The target is an acyl carrier protein from Bacteroidota. Its binding site combines the first helix with a nearby stretch of loop and helix, plus a few residues from later in the chain.

Target sequence: MSQTDIYYRIRRILSFNFNVEDHGNLYTASLNNQLGLSPMELNLLLYHIEQSFNIKLKDGLETEVSSLNQLVSYVSHEVNRKNLN

The starting design is a 69-residue minibinder that meets this site with two helices: PNLEGMSPDEREQYLIKQERLVFLNRELANAQQQLKAEIESKKPDQAKIEELKSAIAELQQMIKEVEAE

Target tyrosines Y7, Y8 and Y27 offer aromatic surface, bordered by charged D5, R11 and D22 and polar T4, T28 and N69. All structures and binding outcomes here are computed predictions, and none has been measured in an experiment. Each design is compared with the baseline, meaning the best design up to that point.

## Design 1: N30S

What happens when N30S shortens a polar side chain on the binder's first helix? The design scores level with the baseline, so N30 stays. Asparagine hydrogen-bonds to the backbone of target G24 and rests against N25, while serine bonds to N25 instead. One polar contact seems to substitute for another.

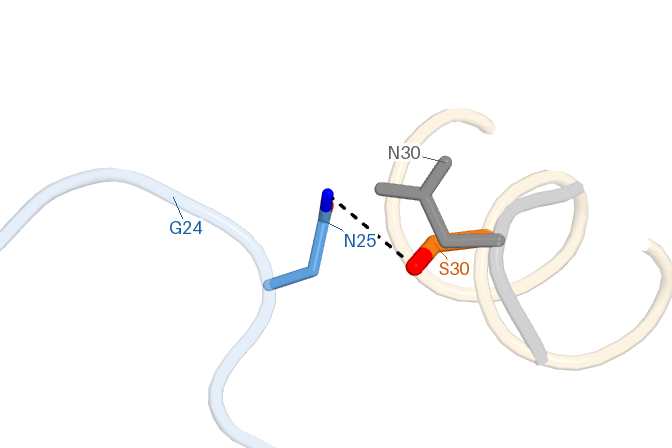
N30S beside target G24 and N25, with the old side chain gray, the new one orange and target residues blue. The close-ups each come from a single predicted structure, whose polar contacts are dashed; the text follows the consensus of the predictions, so the two can differ.

## Design 2: R20N

How does the first helix respond to R20N? This design comes out behind in the prediction. Arginine forms a salt bridge with target D5 and lies against Y8. Short, neutral asparagine probably cannot do either job as well, though the variant has no reliable pose to confirm this.

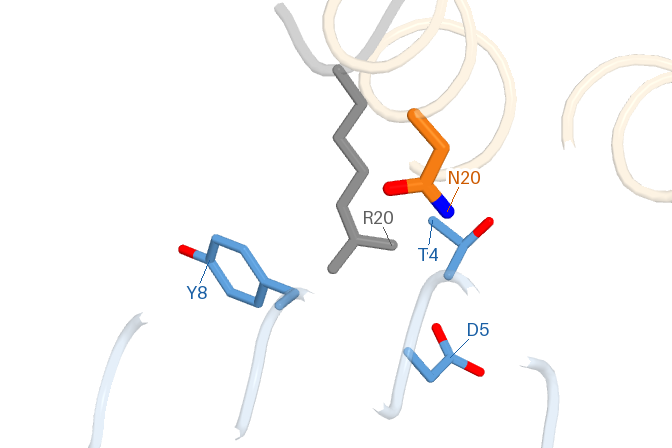
R20N with target T4, D5 and Y8.

## Design 3: M62F

What does an aromatic ring do on the second helix, in M62F? It underperforms in silico. Both side chains touch target Q3, T4, Y7 and Y27, so the contacts alone do not explain the loss. Flexible methionine may fit among them better than a rigid ring.

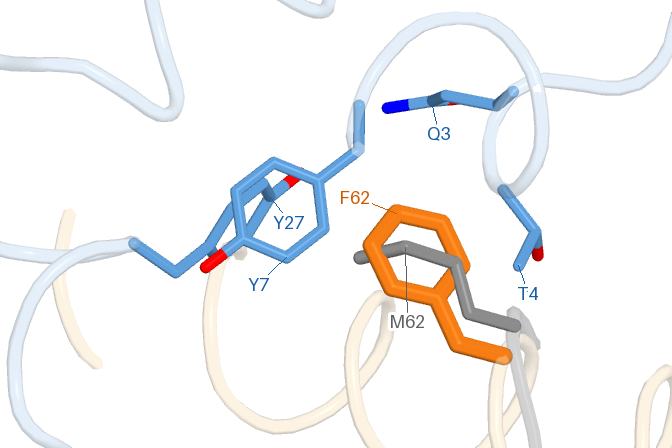
M62F among target Q3, T4, Y7 and Y27.

## Design 4: L24D

What if L24D puts a charge in place of a first-helix leucine? The result scores below the baseline. Leucine sits against the ring of target Y7, whereas the variant cannot be placed with confidence. Aspartate is costly to pull out of water and probably suits this aromatic surface poorly.

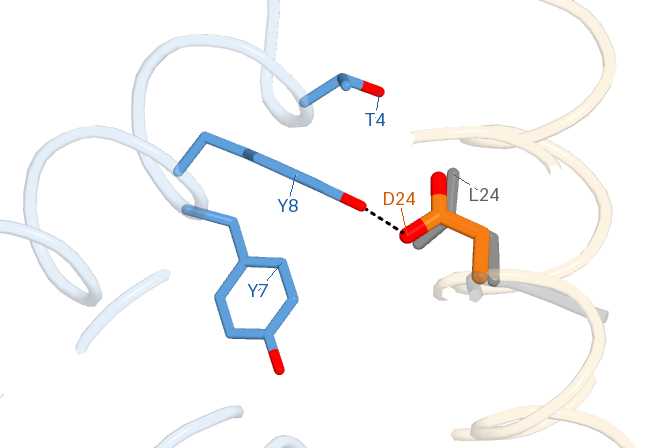
L24D near target T4, Y7 and Y8.

## Design 5: E65D

Does shortening a second-helix acid with E65D matter? The prediction is about even, and E65 stays. Glutamate hydrogen-bonds to target T4, including its backbone, while aspartate finds no lasting partner. Binder E58 also loses its bond to target S73, but binder E69 is no longer close to the like-charged target D5, which may compensate.

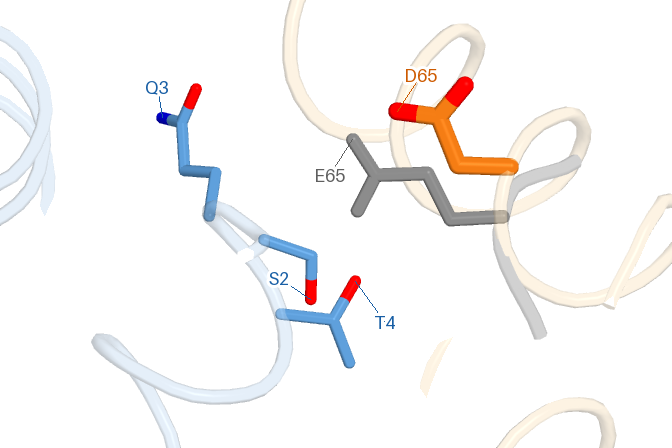
E65D beside target S2, Q3 and T4.

## Design 6: R20I

Can a hydrophobic side chain serve in place of arginine, as in R20I? The design underperforms the baseline in silico. Isoleucine cannot reproduce the salt bridge to target D5, and the pose is too uncertain to tell whether it keeps arginine's contact with target Y8.

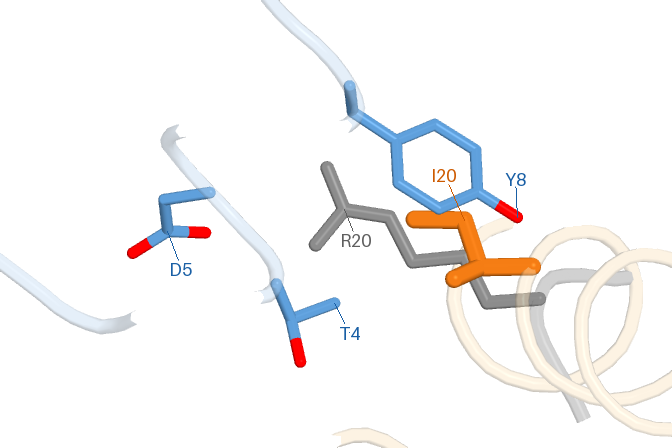
R20I laid onto the earlier design's pose, with target T4, D5 and Y8.

## Design 7: E58G

What follows when E58G removes a side chain from the second helix? The design comes out far ahead in the prediction and becomes the baseline. Glutamate lies against target Y27 and hydrogen-bonds to it and to S73; glycine only grazes target Q3 and Y27. Meanwhile, binder E65 gains a bond to the backbone of target Q3. Removing a bulky, charged group may let the helix settle better, outweighing the lost bonds.

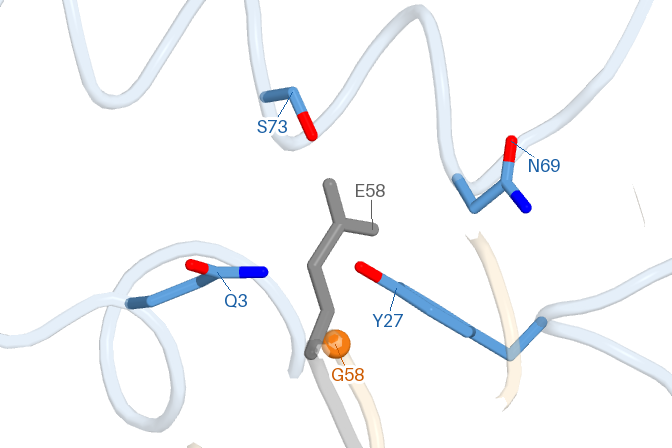
E58G with target Q3, Y27, N69 and S73.

## Design 8: N30S

How does N30S fare with G58 in place? It again scores about the same and is not kept. Asparagine bonds to target N25 and the G24 backbone, and serine retains only the N25 bond. Binder F23 also picks up contact with target H23. The backbone bond appears dispensable.

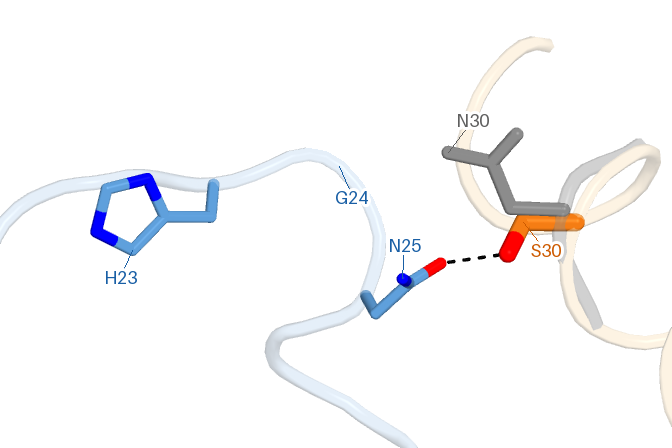
N30S near target H23, G24 and N25.

## Design 9: E65D

And how does E65D fare on this baseline? It scores far below it. Glutamate now touches target S2 and bonds to T4 and the backbones of Q3 and T4, while aspartate holds none of these steadily. The same replacement is neutral in design 5, which suggests that the arrangement with G58 depends more on glutamate's reach.

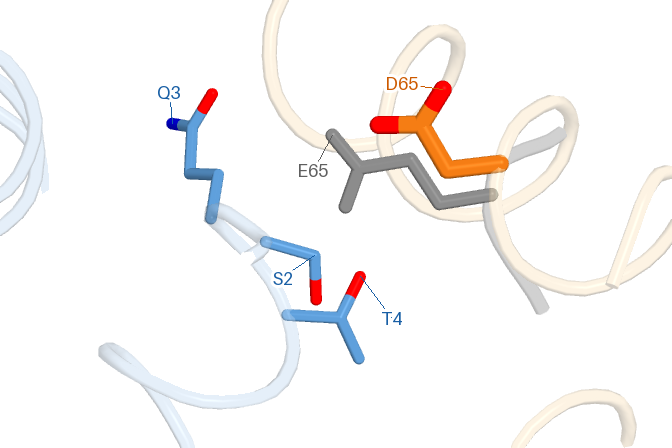
E65D with target S2, Q3 and T4.

## Design 10: A55N

What comes of A55N, which adds an amide on the second helix? The design falls far behind in the prediction. Alanine's methyl group nestles against target Y27 and N69. The variant yields no dependable pose, so crowding is only a possible explanation.

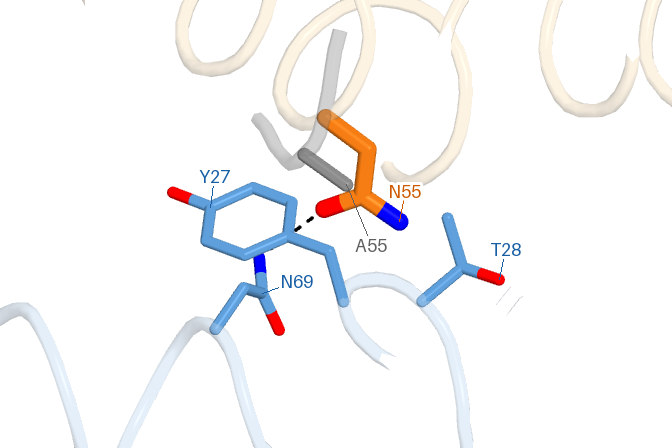
A55N beside target Y27, T28 and N69.

## Design 11: E51N

What about an amide one helical turn away, with E51N? This design outperforms the baseline in silico and takes its place, keeping G58. Glutamate bonds to target S67, whereas asparagine bonds to S67, N69 and Q70. An amide both donates and accepts hydrogen bonds, which probably suits this polar patch better than an acid that only accepts them.

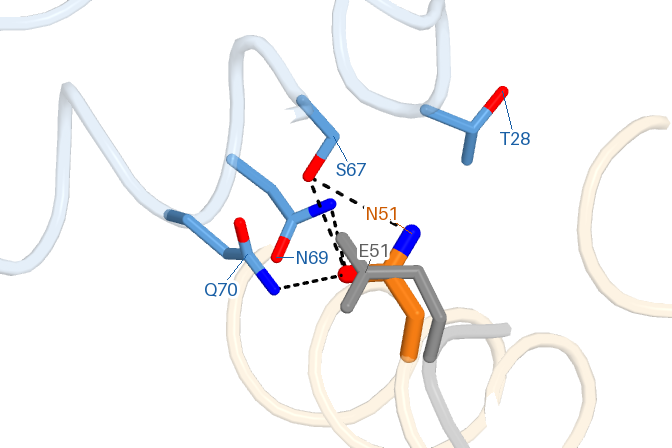
E51N with target T28, S67, N69 and Q70.

## Design 12: F23D

How does trading a first-helix ring for an acid, F23D, turn out? It scores above the baseline and is carried forward with N51 and G58. Phenylalanine leans on target R11, D22 and G24. Aspartate instead forms a salt bridge with R11 and a hydrogen bond with target Y8, and binder E27 now pairs with R11 too. These gains seem to outweigh the like charge of target D22 nearby and the loss of binder N51's bond to target Q70.

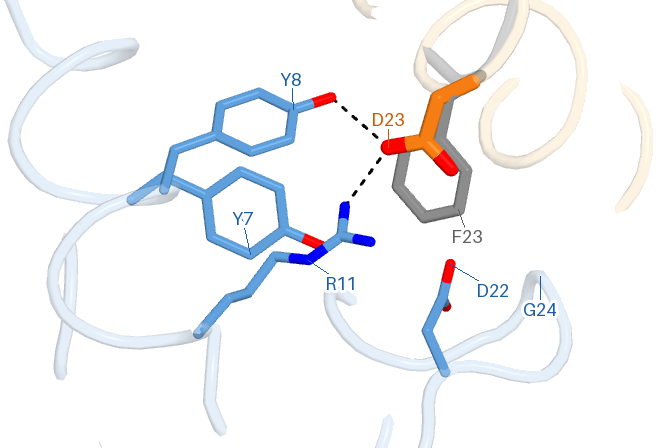
F23D among target Y7, Y8, R11, D22 and G24.

## Design 13: A55Q

What does the longer amide of A55Q do? It comes out behind in the prediction. Glutamine keeps alanine's contacts with target Y27, T28 and N69 and adds a hydrogen bond to N69. However, binder N51 loses its bond to target S67, suggesting that the extra bulk disturbs its neighbor.

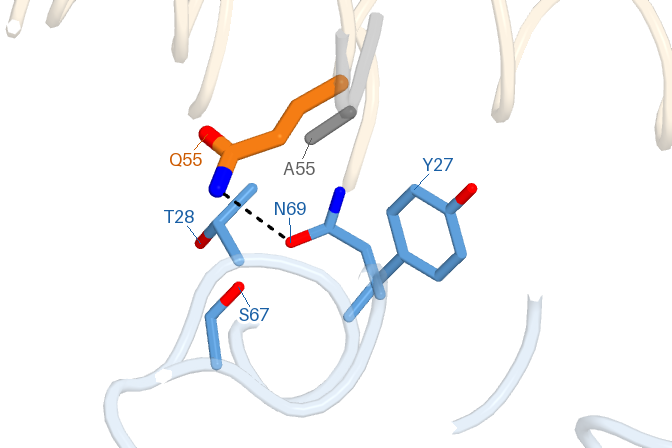
A55Q with target Y27, T28, S67 and N69.

## Design 14: A55N

Does A55N behave differently alongside D23 and N51? Once more it scores far below the baseline. Asparagine touches target T28 and bonds to N69, but gives up alanine's contact with Y27. Binder N51 also loses its bonds to target S67 and N69, so the new bond apparently comes at the expense of existing ones.

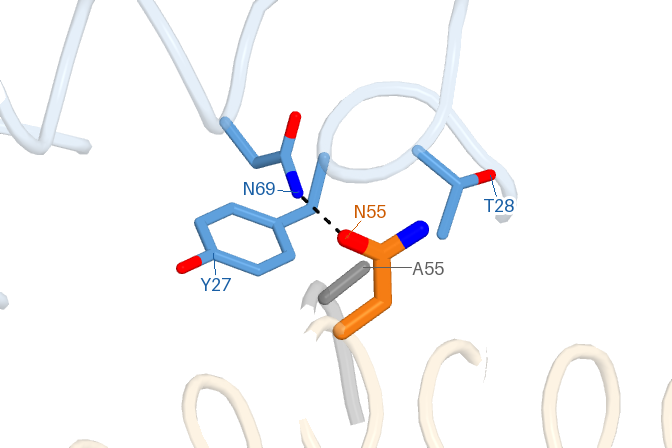
A55N near target Y27, T28 and N69.

## Design 15: R20T

What is the effect of a small, branched residue in R20T? The two designs perform about equally in silico, and R20 stays. Threonine keeps the contact with target Y8 but lacks arginine's contact with T4 and salt bridge to D5. That bridge is evidently not essential here. The contrast with R20N and R20I could reflect either threonine itself or the changed baseline.

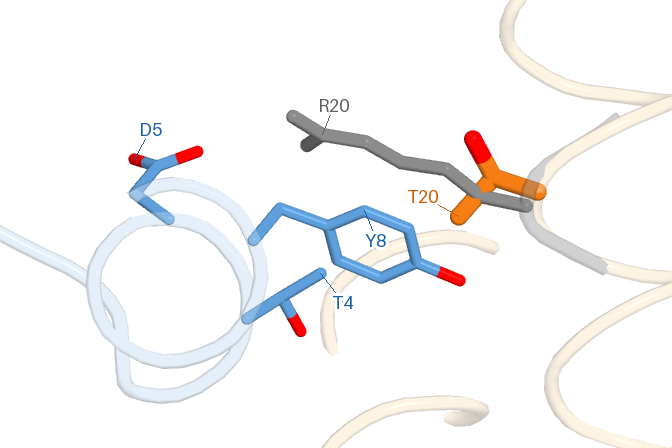
R20T beside target T4, D5 and Y8.

## Design 16: E27M

What if E27M swaps a first-helix acid for a nonpolar chain of similar length? The design underperforms in silico. Glutamate pairs with target R11 and hydrogen-bonds to Y7 and the backbones of L26 and Y27. Methionine merely rests against target Y7 and Y27, which seems a poor substitute for that polar network.

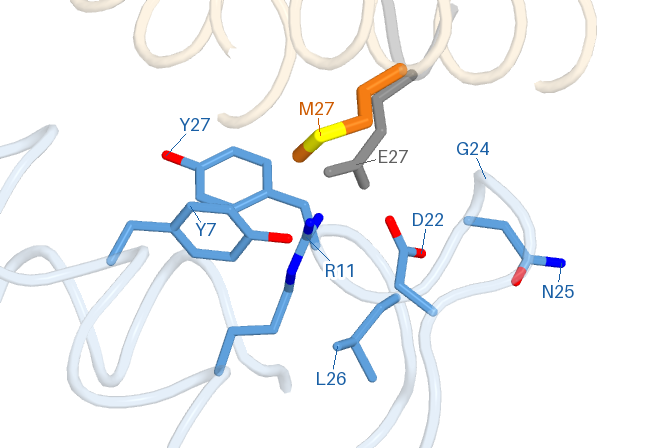
E27M with target Y7, R11, D22, L26, Y27 and their neighbors.

## Design 17: L52S

How does the second helix take L52S? The prediction is essentially unchanged, and L52 stays. Leucine touches target T28, while serine has no consistent partner. Binder Q34 gains a hydrogen bond to T28, so leucine's contribution may be either minor or compensated.

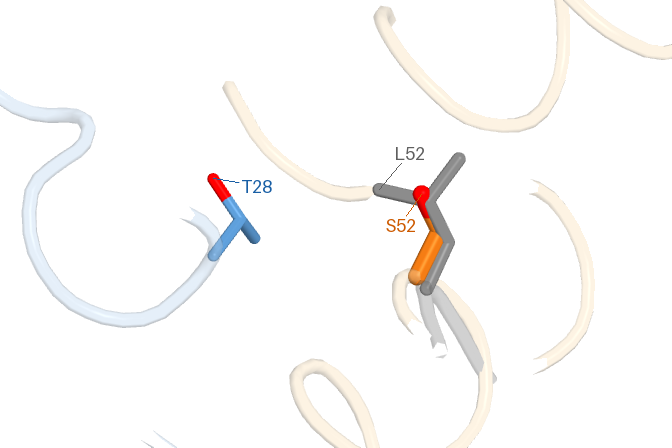
L52S next to target T28.

## Design 18: A55R

How does a long, positive side chain fare in A55R? It comes out far behind in the prediction. Arginine contacts target T28 and N69 and bonds to the T28 backbone, but loses alanine's contact with Y27. As with asparagine, a hydrogen bond does not appear to replace a close fit against that ring.

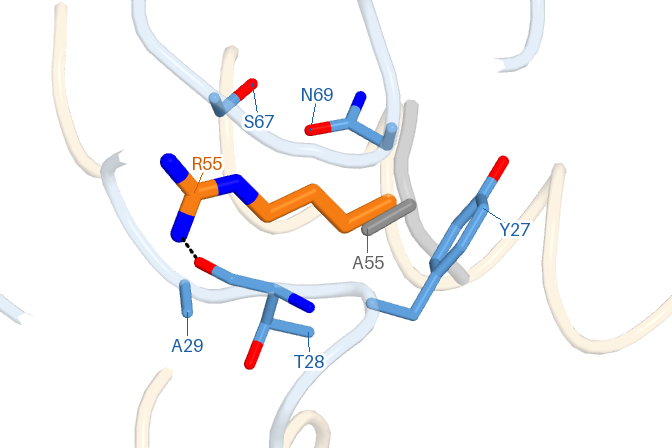
A55R with target Y27, T28, A29, S67 and N69.

## Design 19: A55F

And what of a large nonpolar side chain, A55F? The design scores far below the baseline. The binder shifts, and phenylalanine meets target T4, Y7 and Y27 where alanine meets Y27, T28 and N69. Binder R20 loses target D5 and Y8, and binder L24 loses target Y7. The ring probably cannot fit in alanine's space.

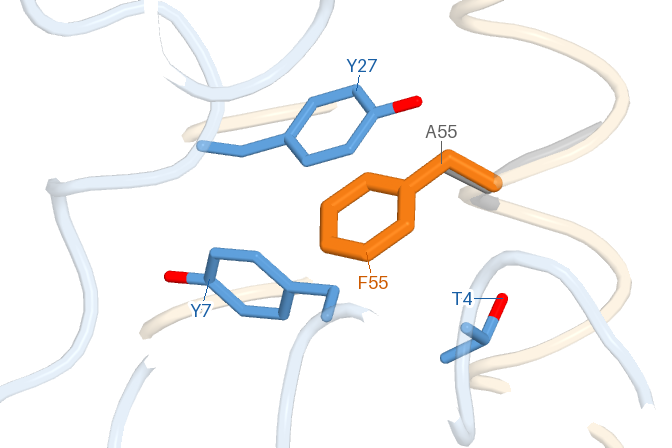
A55F with target T4, Y7 and Y27, the old binder laid onto the new pose.

## What the predictions favor

The best overall is design 12, which carries F23D, E51N and E58G. It scores far above the start, and its interface is predicted with confidence.

Final sequence: PNLEGMSPDEREQYLIKQERLVDLNRELANAQQQLKAEIESKKPDQAKIENLKSAIAGLQQMIKEVEAE

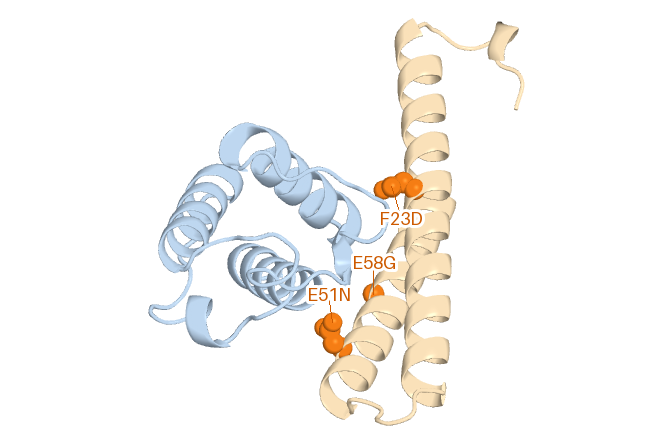
The final complex, with the target pale blue, the binder pale orange and side chains that differ from the start as orange spheres.

On the binder's first helix, the predictions favor acids at 23 and 27, which pair with target R11 and hydrogen-bond to its neighboring tyrosines. Leucine at 24 covers target Y7 and Y8 and is preferred to aspartate. Position 20 accepts arginine or, in the final setting, threonine, while asparagine and isoleucine do worse in the starting design. Position 30 tolerates serine.

On the second helix, they favor asparagine at 51 for target S67 and N69, and very small residues near target Y27: alanine at 55 and glycine at 58. Flexible methionine suits 62, and glutamate at 65 reaches the start of the target's first helix. Position 52 tolerates serine.

The replacements to avoid for predicted binding are a ring at 62, a nonpolar chain at 27, a shorter acid at 65 once G58 is present, and especially added bulk at 55, where every larger residue tried falls behind even when it adds a hydrogen bond.